Student: What are the two sequences?

Tutor: The target is a Staphylococcus tyrosine-protein phosphatase, or one domain of it: MIDLHNHIIYGIDDGAQDIEESIKMAKAAQKTGVDKIIATPHYKTNSFMSDKDEIIHKIEKLNQQLQALNIDIEIKGGQEIHIEPYTIDYLEKGQLLSLADSEKYYLIEPPFKGFPDFIETTVDGFIQKGLQPVIAHPERNDYIREHLEVLDELVEKGCLLQMNAASILGEYGPDIQETANYIIENKKCHLVGSDAHHVDYRVFCMDQCLNQIEDVSFKDYLINNNQKIWSGGDINSKKYF

The starting design is a 74-residue minibinder: QLLSEAERLRREARRAYARLAARLLSSLPREEANRAFDPDEFTGEEGFDEALDRYVAENGGEFDAEDFVRRLLQ

This is the structural model for those sequences.
């Protein structure tokens, strides 16, 4: 299966710090049923601003090492793009990398606190350009946890929603788990990613998450949508909305 | 793209946070560790940069990234 949200690229953000950690993370992902990874290092002003060329270069090196070690994992690039007032400017300047270089799907992360107006203007900016924003882990935003109708509003604007696998497992605490339970029970997401950073904490857990989903049709929908992100295919965003 | 000196400092501080947090967080309950790992979730976006600016001002314009992060995680 595909994990489309993680920090496996070494020495580029707060995830893997060297290639040896990246290799350990790839082995850990494989144990969770993953064989394809879209690596999504952070892109945030005055923080980790992952460079497209650095991403591509390090993925090539990492894929070569995994093949040499007979680790059956394939990695493509992307970014976890923090939503900022500047995000559309960065997109227009060609600085942002789409998921799997799809030129369609962009993983964008809201702040953890609040829901400032530039979130909606950023979403509108992607939509107006014929692109489809994927909202990263909306359950980790405090405003969304208190205003669950925002999930429907984002999808109405044209967004896809990506839930973190660890959220349903309680790895971020009971408040985030409660929202993840709501999302799964009401089918209020399109995609699942691990947001994995290391092997000891913030870990790969895709199989554990998917095993919590008892509705087989919804589970298959999530698995197939992750595949469509990998291939650049179309997603029926309104199936459960 | 070339980083400004302030941007370079903030990137350096966050990289140091990632390294030190990884060591300290592995000794905490996983739930606690997973939330505290992200400096922006821990301090809020303006909170981390403000704390860094205050640290530099209080230390005569000097910056020791590991010392800053150890103080922040206390």
């Amino acid at each position: 299966m595909i994990d489309l949200h993680n920090h496996i690229i070494y020495g580029i953000d707060d995830g893997a710090q060297d290639i040896e950690e990246s290799i350990k993370m790839a082995k850990a992902a494989q144990k969770t049923g993953v064989d394809k990874i879209i690596a999504t290092p952070h892109y945030k002003t005055n923080s980790f601003m992952s460079d497209k060329d650095e991403i591509i270069h390090k993925i090539e090196k990492l894929n070569q090492q995994l093949q040499a070690l007979n680790i059956d994992i394939e990695i493509k690039g992307g970014q976890e793009i923090h939503i900022e007032p500047y995000t559309i400017d960065y997109l227009e300047k060609g600085q942002l990398l789409s998921l799997a270089d799809s030129e369609k799907y962009y993983l964008i992360e809201p702040p953890f606190k609040g829901f400032p107006d530039f979130i909606e203007t950023t979403v509108d900016g992607f939509i107006q350009k014929g692109l489809q924003p994927v909202i990263a882990h909306p359950e980790r935003n405090d405003y969304i946890r208190e205003h669950l109708e925002v999930l429907d509003e984002l999808v109405e604007k044209g967004c896809l929603l990506q839930m973190n696998a660890a959220s349903i497992l309680g790895e971020y605490g009971p408040d985030i788990q409660e929202t993840a339970n709501y999302i799964i029970e009401n089918k209020k997401c399109h995609l699942v990613g691990s947001d994995a950073h290391h092997v000891d904490y913030r870990v790969f857990c895709m199989d554990q998450c998917l095993n919590q989903i008892e509705d087989v049709s919804f589970k298959d929908y999530l698995i197939n949508n992750n595949q469509k992100i990998w291939s650049g295919g179309d997603i029926n965003s309104k199936k459960y909305f | 793209q070339l980083l400004s000196e302030a941007e370079r400092l903030r990137r350096e501080a966050r990289r140091a946070y990632a390294r030190l947090a990884a060591r300290l967080l592995s000794s905490l309950p996983r739930e606690e560790a997973n939330r505290a790992f992200d400096p922006d979730e821990f301090t809020g976006e303006e909170g981390f940069d403000e704390a860094l600016d205050r640290y530099v001002a209080e230390n005569g314009g000097e910056f020791d990234a590991e010392d800053f992060v150890r103080r922040l995680l206390q």

Student: Where does the binder sit?

Tutor: Mostly on target loops. Binder helix 1 lies along target D14, Q17 and N46 to F48, helix 2 meets E171 to D175, Y201 and R202, and helix 3 reaches K44, F112 and R140. All structures and outcomes here come from computer prediction, with nothing measured in an assay.

Student: What happens with R14H and R19H, in helix 1?

Tutor: Predicted binding is reduced. Binder R14 hydrogen-bonds to target S47 and rests against F48, while binder R19 touches target Q17. Histidine is shorter and mostly neutral, so it may fall short of these partners. The mutant cannot be placed reliably, leaving its contacts unknown.

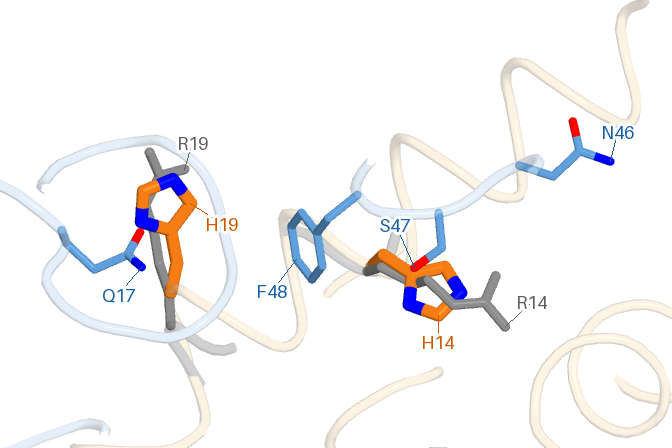
R14H and R19H near target Q17, N46, S47 and F48, with old side chains gray, new ones orange and target residues blue. These views use one predicted model apiece and draw its polar contacts as dashes; the text counts only contacts that most of the models share.

Student: And E7K with N34Y?

Tutor: Predicted binding is greatly reduced, and the binding position becomes uncertain. Binder E7 touches target N46. Binder N34, in helix 2, hydrogen-bonds to the backbones of target E171 and R202. A bulky tyrosine may not fit there, though the charge reversal at 7 could also matter.

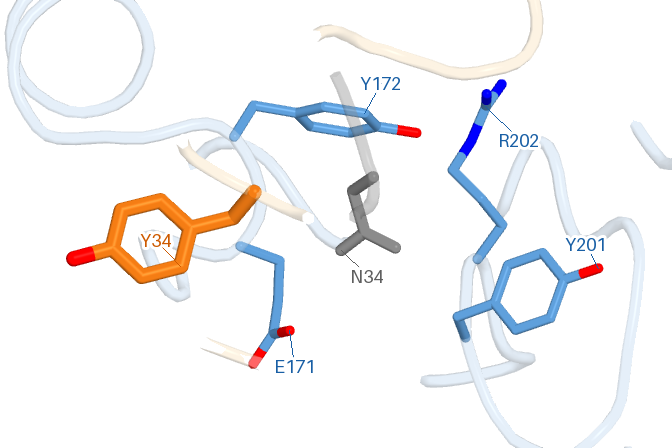
N34Y laid onto the earlier design's pose, with target E171, Y172, Y201 and R202.

Student: What about R15E and E31D?

Tutor: They leave predicted binding sharply reduced, with no dependable model of the complex. Binder R15 only grazes the target around G11 to D13, and binder E31 lies against target G173. Glutamate at 15 might be repelled by D13, but such light contacts explain little.

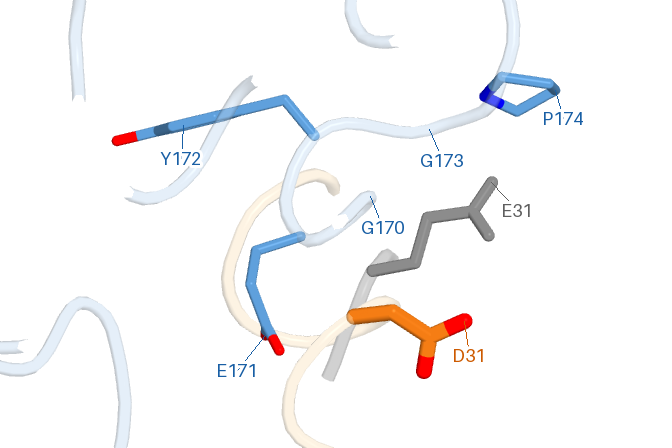
E31D beside target G170 to P174.

Student: How do R10E and R11A fare?

Tutor: Predicted binding is much reduced. These helix 1 arginines lie against target N46 and S47, respectively. The mutant, whose placement is unresolved, gives up two positive charges and most of one side chain, which may loosen this end of the helix.

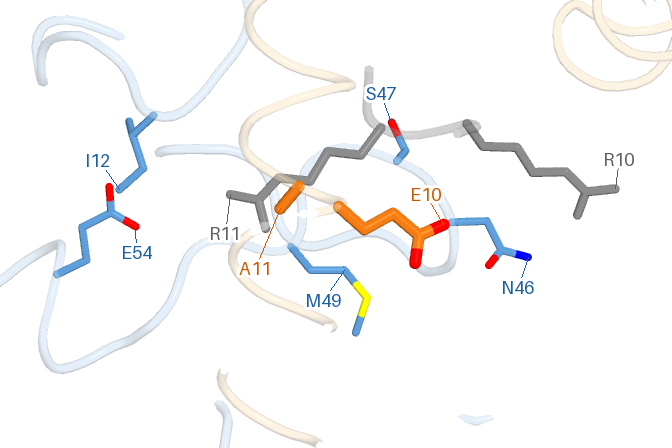
R10E and R11A laid onto the earlier design's pose, with target I12, N46, S47, M49 and E54.

Student: What do R30K and E45D do?

Tutor: Predicted binding is reduced, although both keep their charge. Binder R30, in helix 2, forms a salt bridge with target E171, while loop residue E45 has no lasting contact. Lysine may be a poor substitute for arginine's broad hydrogen-bonding tip, but no trustworthy arrangement emerges to check this.

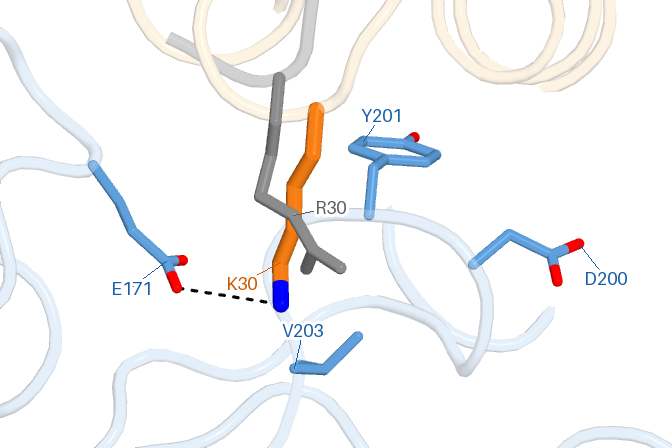
R30K with target E171, D200, Y201 and V203.

Student: And R15Q with R30D?

Tutor: This mutant shows strongly reduced predicted binding and no settled position. Aspartate at binder 30 would face target E171 with a like charge, plausibly turning attraction into repulsion. Glutamine's share of the loss is unknown.

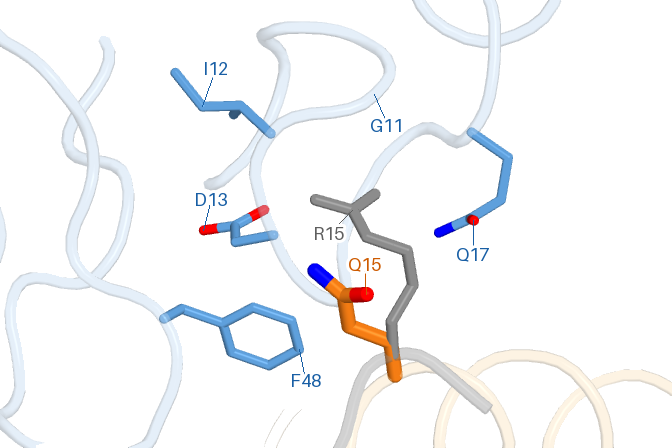
R15Q with target G11, I12, D13, Q17 and F48.

Student: What about A33L and F37L, in helix 2?

Tutor: Predicted binding is greatly improved, and this mutant becomes the current lead. Binder A33 makes no steady contact, whereas L33 brushes target Y201. Binder F37 lies against target D14, H197 and Y201, whereas L37 sits on Y201 and R202. Binder R30 also gains a hydrogen bond to the target D200 backbone, and binder R35 reaches target I176. Two leucines may let the helix seat better, though neither can be credited alone.

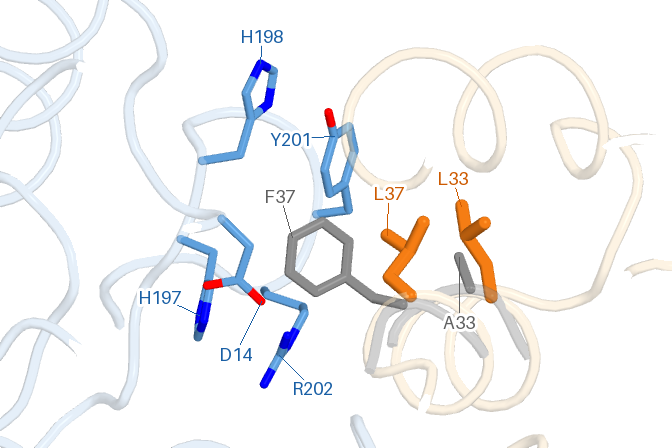
A33L and F37L with target D14, H197, H198, Y201 and R202.

Student: What do R35L and D38E do to the current lead?

Tutor: Predicted binding is heavily reduced, with no reliable placement. Binder R35 forms a salt bridge with target D175 and a hydrogen bond to the Y172 backbone, and leucine's side chain can make neither. Binder D38, just past helix 2, pairs with target R140 and R202, where a longer acid may fit poorly.

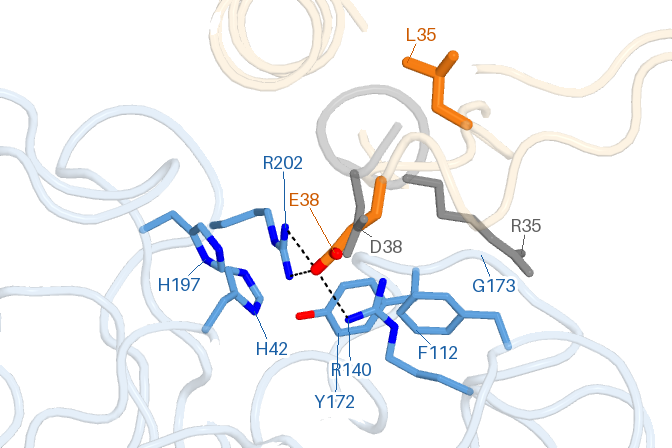
R35L and D38E with target H42, F112, R140, Y172, G173, H197 and R202.

Student: And N34H with E41R?

Tutor: Again predicted binding is greatly reduced and the arrangement uncertain. Binder E41, in helix 3, touches target F112 and forms a salt bridge with R140, which would probably repel an arginine. Histidine could also disturb the hydrogen bonds at binder 34.

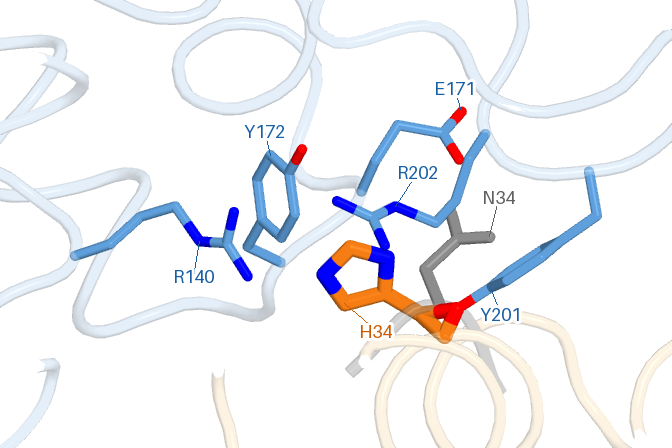
N34H with target R140, E171, Y172, Y201 and R202.

Student: What if N34H comes with L33M?

Tutor: Predicted binding is essentially unchanged, so the current lead stays. Binder H34 keeps both backbone hydrogen bonds, loses another to target E171, and touches Y201. Binder M33 rests more fully on target Y201, while binder R11 and R30 each lose a contact. Histidine is tolerated here, which suggests E41R is the larger problem in the previous mutant.

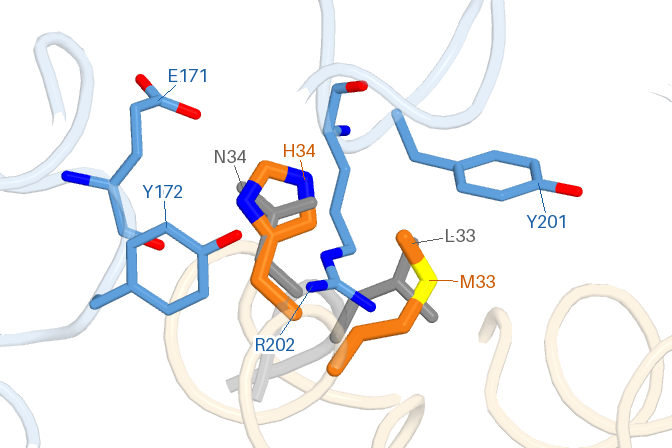
L33M and N34H with target E171, Y172, Y201 and R202.

Student: How about R14I and A18Y?

Tutor: Predicted binding is far reduced, and the binder has no clear position. Binder R14 lies on target F48, which a short, branched isoleucine might not reach. Binder A18 sits against target D14, where a tyrosine ring may lack room.

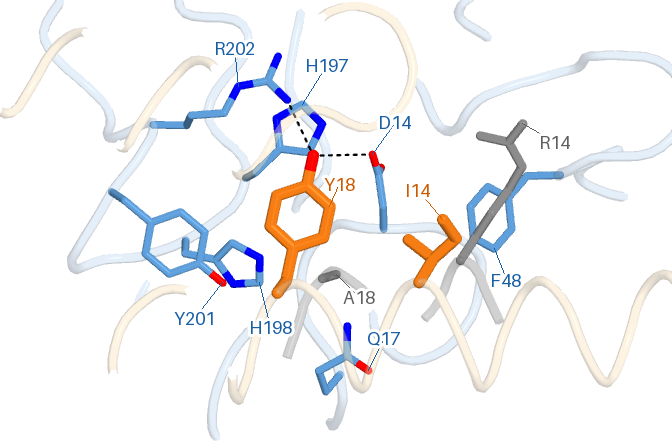
R14I and A18Y with target D14, Q17, F48, H197, H198, Y201 and R202.

Student: And R10S with E41F?

Tutor: The pair gives severely reduced predicted binding and no dependable structure. Serine may be too short to reach target N46. Phenylalanine could in principle stack on target F112, but cannot replace the salt bridge to R140.

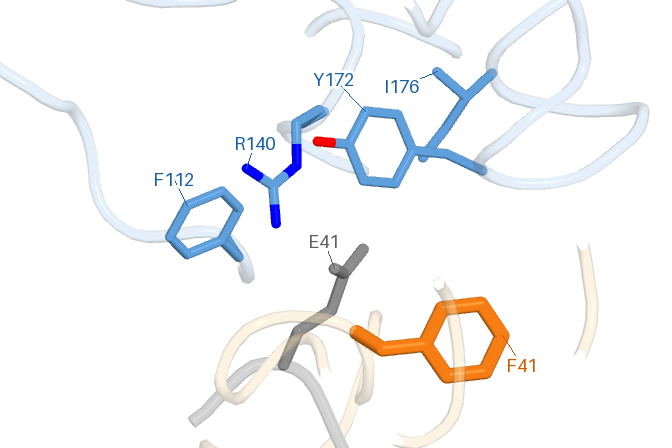
E41F with target F112, R140, Y172 and I176.

Student: What comes of E31H and T43I?

Tutor: Predicted binding is improved, making this the current lead. Binder H31 lies on target Y172 and G173, as E31 does, and neither residue at 43, in helix 3, makes steady contact. Binder R11 loses its hydrogen bond to the target S47 backbone, and binder D38 its salt bridge to target R202. The contacts do not explain the gain, though removing an acid near target E171 and D175 might help.

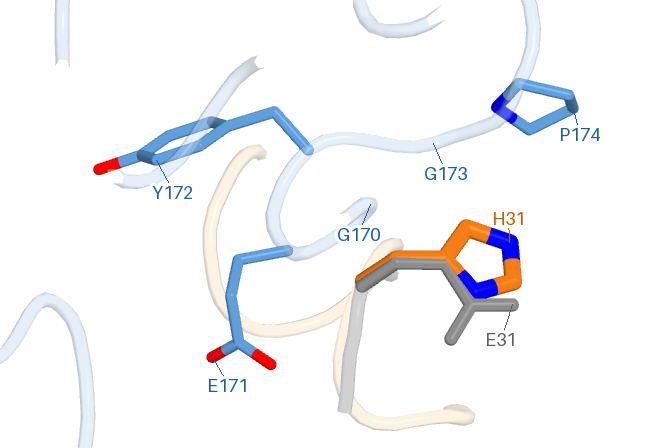
E31H beside target G170 to P174.

Student: What about A18E and E41R?

Tutor: Predicted binding is greatly reduced, with the placement in doubt. Binder E18 would face target D14, and binder R41 target R140. Either meeting of like charges could be responsible.

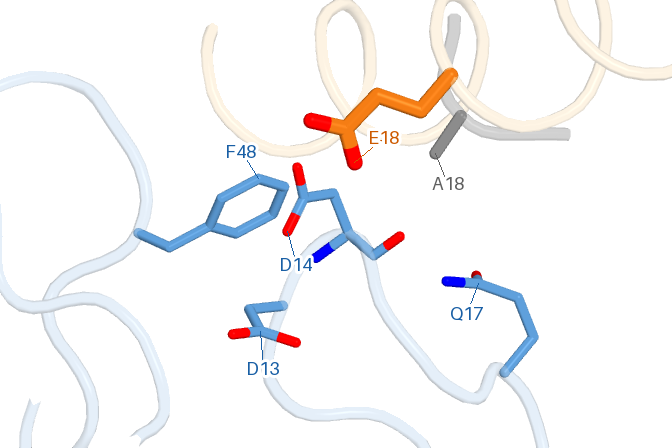
A18E laid onto the earlier design's pose, with target D13, D14, Q17 and F48.

Student: And R15L with E41D?

Tutor: Predicted binding is about unchanged, and the current lead stands. Binder D41 keeps the F112 contact and R140 salt bridge on the target, suggesting that charge matters more than length here. Binder L15 still touches target F48 but loses the hydrogen bond R15 makes to the G11 backbone in the current lead. Binder R35 also loses its hydrogen bond to target Y172, and binder E45 its salt bridge to target K44, at little apparent cost.

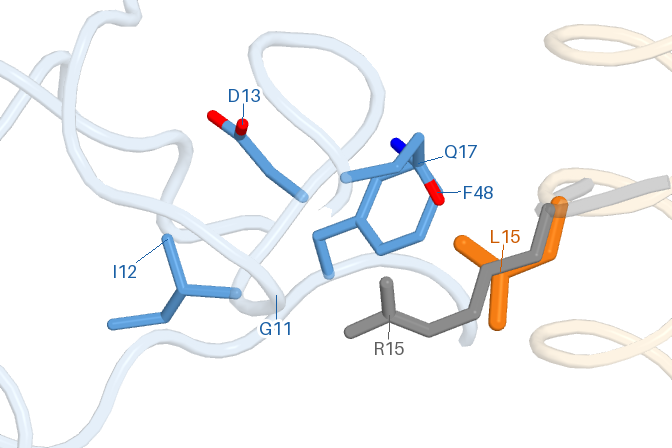
R15L with target G11, I12, D13, Q17 and F48.

Student: Which design comes out best overall?

Tutor: The one carrying E31H, A33L, F37L and T43I, with a confidently modelled interface and greatly improved predicted binding over the start: QLLSEAERLRREARRAYARLAARLLSSLPRHELNRALDPDEFIGEEGFDEALDRYVAENGGEFDAEDFVRRLLQ

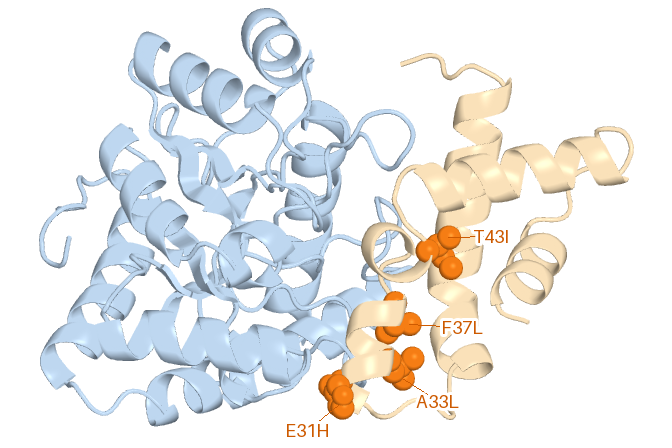
The final complex, with the target pale blue, the binder pale orange and the changed side chains as orange spheres.

Student: So what does this target want from a binder?

Tutor: Every mutant pairs two changes, so single-position preferences are inferences. In helix 2, the predictions favor leucines at binder 33 and 37 by target Y201, and arginines at 30 and 35 for target E171 and D175. Binder 34 suits a compact residue that hydrogen-bonds to the target backbone: asparagine, or histidine alongside M33. H31 is favored together with I43.

In helix 3, they favor an acid at binder 41 facing target R140, with D40 pairing with target K44. In helix 1, they favor keeping R10 and R14 along target N46 to F48, and a small residue at 18 against target D14.

They argue against like charges facing each other at binder 18, 30 or 41, against tyrosine at 18 or 34, and against giving up the acid at 41.